# Tuning a minibinder against a methyltransferase domain

The target, a methyltransferase type 11 domain-containing protein from flowering plants: MVQSLVISFDVSVSQRLPFFDNTLDIVHSMHVLSNWIPDAMLEFTLYDIYRVLRPGGLFWLDRFFCLGSQLNQTYVPMLDRVGFRNLRWNAGMKLERGIDKNEWYFSALLEKPMT

The starting minibinder, 85 residues long: MFRVTVHVIRLPFTKEEFEELMEKLSKNPKFESFVEVFLELYRRRGADTARDFVVFLVDDDDPFDYDRIEEFYRALVEAFREIQQ

A model of the two together, with the target as the first chain:
């Protein structure tokens, strides 16, 4: 059964997703998350995504916007702290815009471990 | 602040139905990355598990990717309904 639900929420104030623990097979985040979200609020949201996934479930982080230097310095460690296992890290799409042309979209396929 | 549309999709497909879905969707090359993710999920979770997934779509004016995402999930649901007939 397909259902659409419009939820307005503000990730910067750490609102919880309206799902029980361990209920979803895939969470696909397309162009929702970016370096515009304060680090603490982003990490809380990532923990919440981890919570709602079933063990073995996948988090498809897609079109995550950040500067190229931020990925390894901030966001890879953040995903690791939350507990995601990196199944696949795709090369980013470098944008030919912005100051010094250092803006990127990154994508990753991440797993909530079975245990 | 973001306004996020959340789609809750449940498609309790069989192994044969999943294979047919992926074959149909893979004919469109713009769906290739989506098909790859679904094949990875299937490989890890198996054929007899109900599929519950959530898609977060941001309501913004970046037209490059938004319509493709919606197009894929609409096509997936429509293909599943056709198989059920």
């Amino acid at each position: 059964m397909v259902q659409s639900l419009v939820i307005s929420f503000d990730v910067s104030v750490s609102q919880r997703l309206p799902f029980f623990d361990n209920t979803l097979d895939i969470v696909h985040s397309m162009h929702v998350l970016s370096n515009w979200i304060p680090d603490a609020m982003l990490e809380f949201t990532l923990y919440d995504i981890y919570r709602v996934l079933r063990p073995g479930g996948l988090f498809w982080l897609d079109r995550f916007f950040c500067l190229g230097s931020q990925l390894n310095q901030t966001y890879v460690p953040m995903l690791d702290r939350v507990g995601f296992r990196n199944l696949r890290w795709n090369a980013g799409m470098k944008l030919e815009r912005g100051i010094d042309k250092n803006e990127w979209y990154f994508s990753a396929l991440l797993e909530k471990p079975m245990t | 602040m973001f306004r996020v549309t959340v789609h809750v999709i449940r498609l309790p497909f069989t192994k044969e139905e999943f294979e047919e879905l992926m074959e149909k969707l893979s004919k469109n090359p713009k769906f290739e990355s989506f098909v790859e993710v679904f094949l990875e999920l299937y490989r890890r979770r198996g054929a007899d598990t109900a599929r519950d997934f959530v898609v977060f779509l941001v309501d913004d004016d970046d037209p490059f990717d938004y319509d493709r995402i919606e197009e894929f999930y609409r096509a997936l649901v429509e293909a599943f309904r056709e198989i059920q007939q």

The site consists mostly of target β-strands. The binder's first strand runs along the target's N-terminal stretch, its second lies by target Asp25 and Ile26, and its second and third helices cover nearby side chains, including target Met30, Leu58 and Trp60.

All structures and binding effects here are computed, not measured, and may be mistaken. Each candidate mutates the best binder so far, the incumbent, and is compared with it.

## 1. Would you keep Arg45→Glu or drop it?

Binder Arg45, in helix 2, forms a salt bridge with target Asp25 and rests against the like-charged target Arg54.

Prediction: Drop it; binding suffers badly.

No reliable pose emerges, so the new contacts are unknown. Plausibly, glutamate turns the attraction to target Asp25 into repulsion.

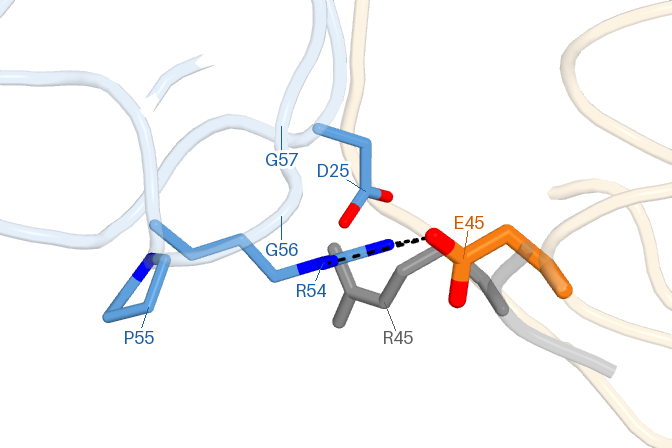
Arg45→Glu near target Asp25 and Arg54, with the old side chain gray, the new one orange and target residues blue. Dashes in these pictures mark polar contacts in a single prediction; the discussion ignores those that don't recur across predictions.

## 2. What happens to binding with Glu40→Arg?

Binder Glu40, also in helix 2, packs against target Leu58, Leu87 and Leu109.

Prediction: Binding stays about level, and the incumbent remains.

Arginine touches only target Leu109, while a few contacts appear elsewhere. Both side chains have nonpolar stems that can lie on leucine, which may make the charge secondary.

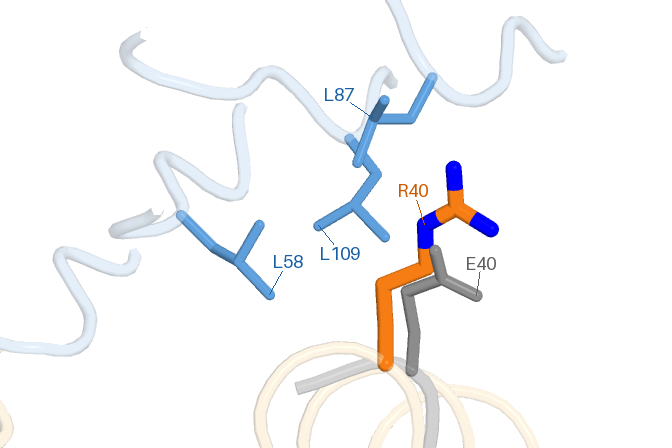
Glu40→Arg with target Leu58, Leu87 and Leu109.

## 3. Could Arg68→Glu weaken the interaction?

Binder Arg68, in helix 3, sits close to target Arg63.

Prediction: Unlikely; it should strengthen it. This candidate becomes the incumbent.

Glu68 forms a salt bridge with target Arg63. Replacing repulsion with attraction is the likely source of the gain.

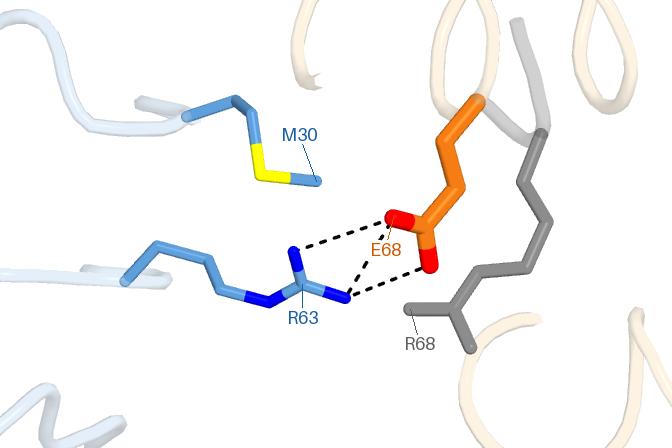
Arg68→Glu with target Met30 and Arg63.

## 4. Is Asp59→Pro + Tyr73→Val better, worse or equivalent?

Binder Asp59, in strand 2, grazes target Val32. Binder Tyr73, in helix 3, hydrogen-bonds to target His28.

Prediction: Roughly equivalent, so neither mutation is carried forward.

Proline packs against target His31 and Val32, while valine gives up the hydrogen bond and only brushes target Val6. A gain may offset a loss, or both may matter little.

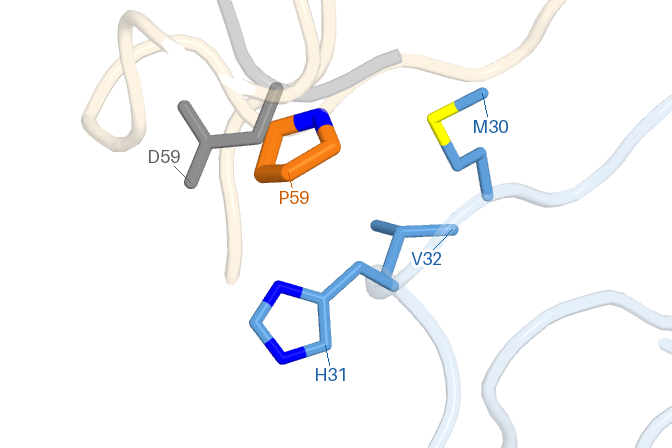
Asp59→Pro with target Met30, His31 and Val32.

## 5. Is Val6→Leu a gain-of-binding variant?

Binder Val6, in strand 1, pairs its backbone with target Ile7 and packs against target Ile7, Phe9 and Phe19.

Prediction: No, the effect is about neutral. Valine stays.

Leucine keeps the pairing and trades target Phe19 for Leu17 and Pro18. This hydrophobic patch seems to accommodate either shape.

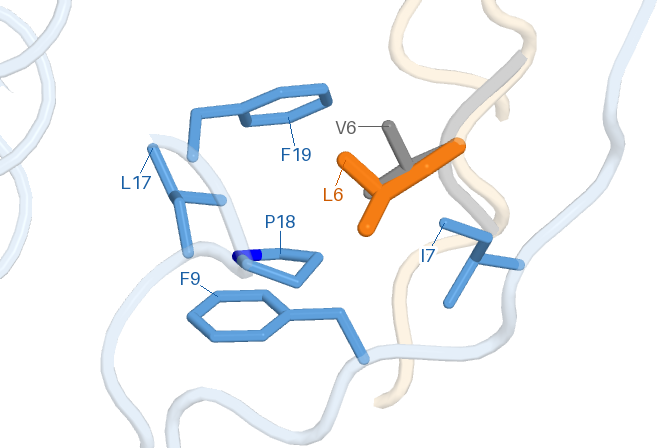
Val6→Leu among target Ile7, Phe9, Leu17, Pro18 and Phe19.

## 6. Would you keep Leu11→Glu or drop it?

Binder Leu11, further along strand 1, packs against target Val2.

Prediction: Drop it; binding probably suffers.

Glutamate leaves target Val2 to touch target Met1 and hydrogen-bond to its backbone. That polar contact may be poor compensation for the lost hydrophobic one.

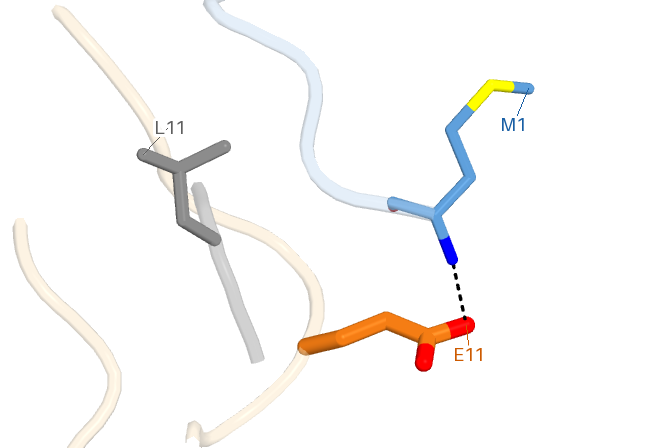
Leu11→Glu by target Met1, with the old binder overlaid on the new pose.

## 7. What happens to binding with Phe53→Lys?

Binder Phe53, in strand 2, packs against target Leu24 and makes backbone hydrogen bonds with target Asp25 and Ile26.

Prediction: Binding decreases, so phenylalanine stays.

Lysine still contacts target Leu24 and Asp25, but the backbone bond to target Ile26 goes, as do helix 3's contacts with target His28. The aromatic ring may help seat this strand in a way that a flexible, charged chain cannot.

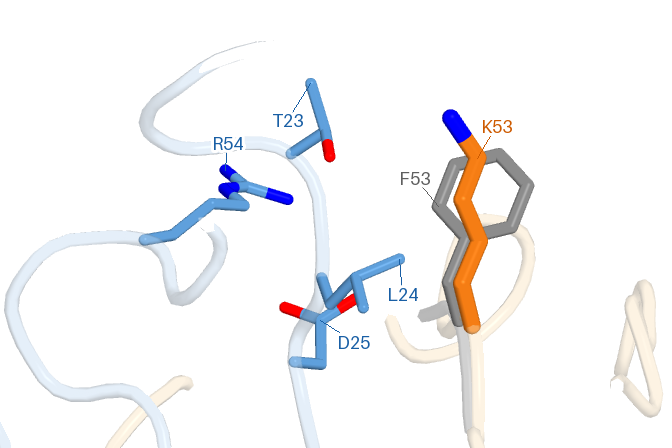
Phe53→Lys with target Thr23, Leu24, Asp25 and Arg54.

## 8. Could Val8→Met weaken the interaction?

Binder Val8, in strand 1, pairs its backbone with target Leu5 and packs against target Leu5 and Phe19.

Prediction: Yes, it likely weakens it. The incumbent holds.

Methionine retains target Leu5 but loses Phe19. Compact, β-branched valine favors strands and probably fits here better than a longer, floppier side chain.

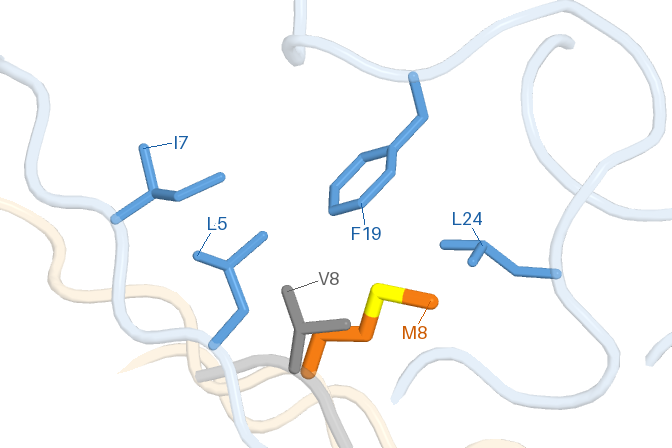
Val8→Met with target Leu5, Ile7, Phe19 and Leu24.

## 9. Is Phe56→His + Leu57→Ile better, worse or equivalent?

In strand 2, binder Phe56 packs against target His28. Binder Leu57 touches target Val27 and makes backbone hydrogen bonds with target His28 and Met30.

Prediction: A better binder, and the new incumbent.

Histidine still packs on target His28 and adds a hydrogen bond to it. Isoleucine preserves leucine's contacts and generally suits strands better. Either could explain the gain, since neither is tested alone.

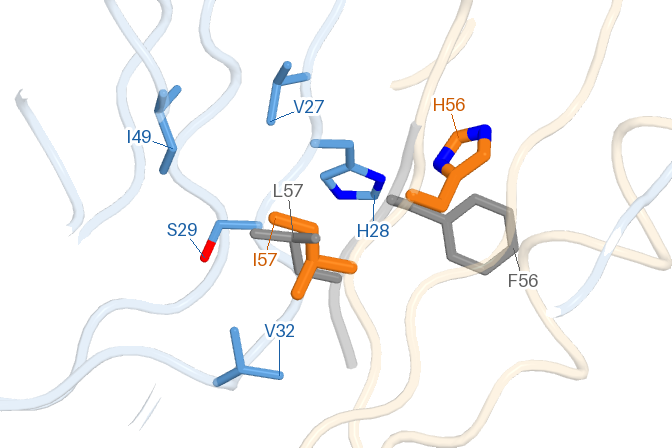
Phe56→His + Leu57→Ile with target Val27, His28, Ser29, Val32 and Ile49.

## 10. Is Thr5→Phe + Leu41→Val a gain-of-binding variant?

Binder Thr5, in strand 1, lightly touches target Val6. Binder Leu41, in helix 2, packs against target Ile26.

Prediction: No, it loses binding. Both mutations are discarded.

Phenylalanine rests on target Ser8, and valine reaches target Ile26 and Leu58, so the contacts do not explain the loss. Valine's poor fit to helices could contribute, but the two mutations cannot be separated.

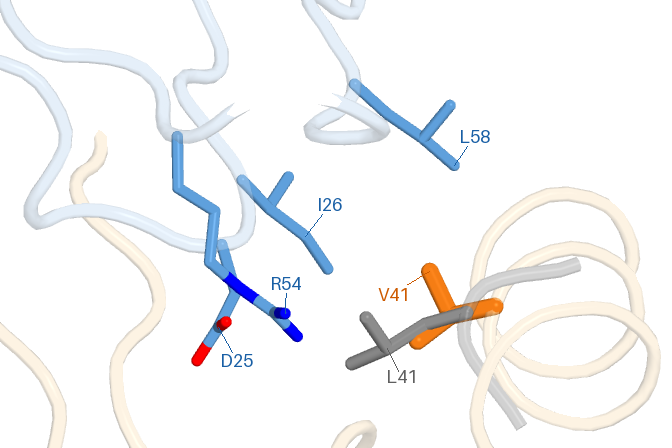
Leu41→Val with target Asp25, Ile26, Arg54 and Leu58.

## 11. Would you keep Phe38→Leu or drop it?

Binder Phe38, in helix 2, makes only glancing contact with target Ile26.

Prediction: Drop it; binding suffers.

Leucine touches target Ile26 just as lightly, leaving no clear explanation at the interface. The larger ring may support the binder's own core.

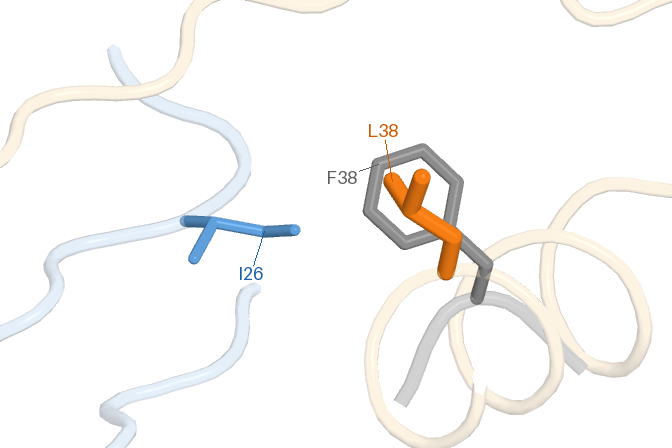
Phe38→Leu beside target Ile26.

## 12. What happens to binding with Leu41→Ile?

The incumbent still has Leu41 in helix 2, against target Ile26.

Prediction: Binding decreases sharply, so leucine stays.

Isoleucine touches target Ile26, Leu58 and Leu109, but the pose shifts. Binder Ser33 loses target Trp60, and binder Glu36 loses its salt bridge to target Arg88. Isoleucine, like the valine tried here, branches next to the backbone, which may disturb how this helix sits.

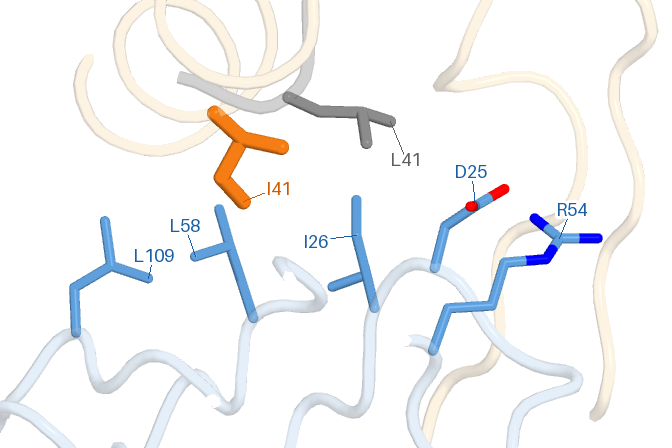
Leu41→Ile with target Asp25, Ile26, Arg54, Leu58 and Leu109.

## 13. Could Pro12→Val weaken the interaction?

Binder Pro12, near the end of strand 1, has no consistent contact with the target.

Prediction: Unlikely; it should strengthen it. This candidate takes over as incumbent.

Valine packs against target Met1 and pairs with its backbone. Proline lacks a backbone NH to donate, so replacing it probably lets the strand pairing extend.

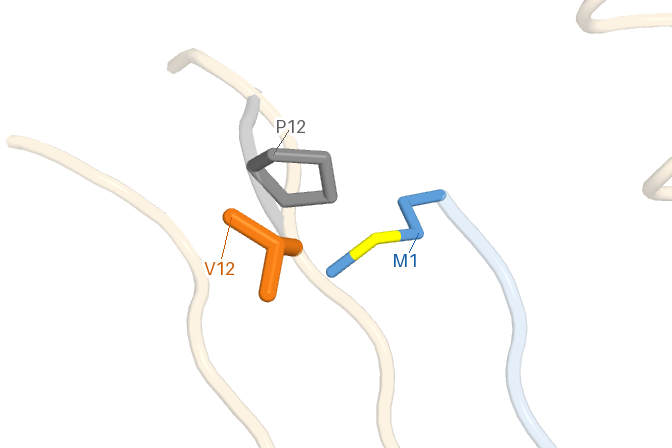
Pro12→Val by target Met1, with the old binder overlaid on the new pose.

## 14. Is Arg10→Gly better, worse or equivalent?

Binder Arg10, in strand 1, pairs its backbone with target Gln3.

Prediction: A worse binder, and the incumbent stands.

The pairing survives, so the contacts offer no explanation. Glycine's flexibility may make the strand costlier to hold in place.

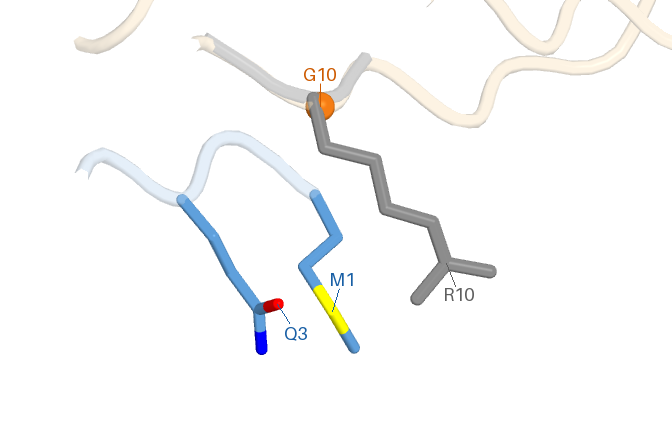
Arg10→Gly with target Met1 and Gln3.

## 15. Is Leu11→Val + Asp60→Glu a gain-of-binding variant?

Binder Leu11 packs against target Val2. Binder Asp60, in a loop, has no lasting target contact.

Prediction: No, it loses binding. Neither mutation is kept.

The shorter valine loses target Val2, while the longer glutamate brings its negative charge near target Asp10. Either could hurt, although the first echoes the contact lost with Leu11→Glu.

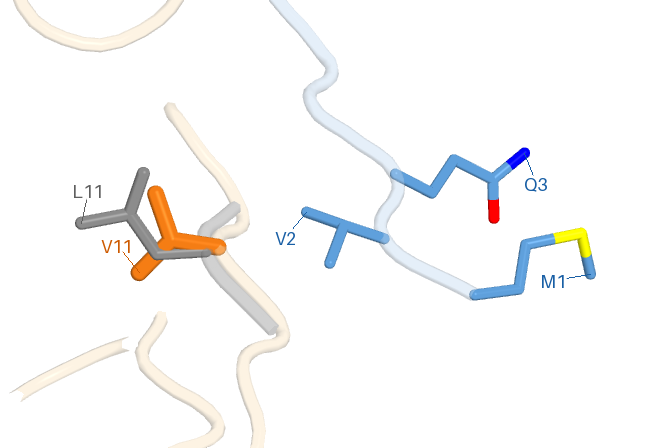
Leu11→Val with target Met1, Val2 and Gln3.

## 16. Would you keep Ile69→Ala or drop it?

Binder Ile69, in helix 3, packs against target His28 and Met30.

Prediction: Drop it; binding suffers severely.

Alanine scarcely reaches either residue, and helix 2 loses contacts with target Ile26, Leu87 and Arg88. Removing this bulk likely leaves a gap that loosens the wider interface.

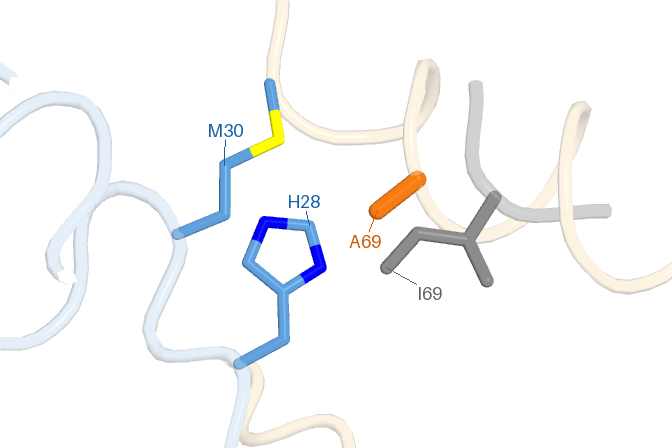
Ile69→Ala with target His28 and Met30.

## What this target wants

The best design is candidate 13, which carries Pro12→Val + Phe56→His + Leu57→Ile + Arg68→Glu. Its modelled interface is confident, and it is predicted to bind far better than the start.

Final sequence: MFRVTVHVIRLVFTKEEFEELMEKLSKNPKFESFVEVFLELYRRRGADTARDFVVHIVDDDDPFDYDEIEEFYRALVEAFREIQQ

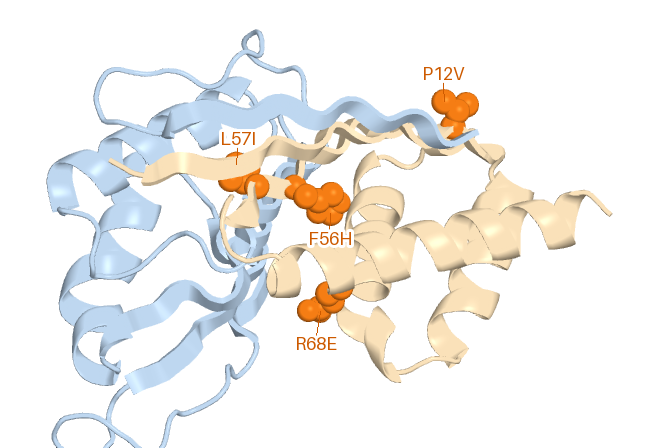
The final complex, with the target pale blue, the binder pale orange and side chains that differ from the start as orange spheres.

The predictions favor two binder strands paired with the target's backbone. Strand 1 does best with valine at 8 against target Phe19, leucine at 11 against target Val2, and valine at 12 to pair with target Met1. Position 6 accepts valine or leucine. Strand 2 favors aromatic Phe53 by target Leu24 and, as a pair, His56 and Ile57 around target His28.

In the helices, the predictions favor hydrophobic side chains of particular size and shape: binder Phe38 and Leu41 by target Ile26, and binder Ile69 over target His28 and Met30. They also favor an acid at 68 facing target Arg63, and arginine over glutamate at 45 near target Asp25. Position 40 tolerates either charge.

In strand 1, they argue against methionine at 8, glycine at 10, proline at 12 and probably glutamate at 11. Elsewhere, they disfavor lysine at 53, β-branching at 41, smaller side chains at 38 or 69, and a positive charge facing target Arg63.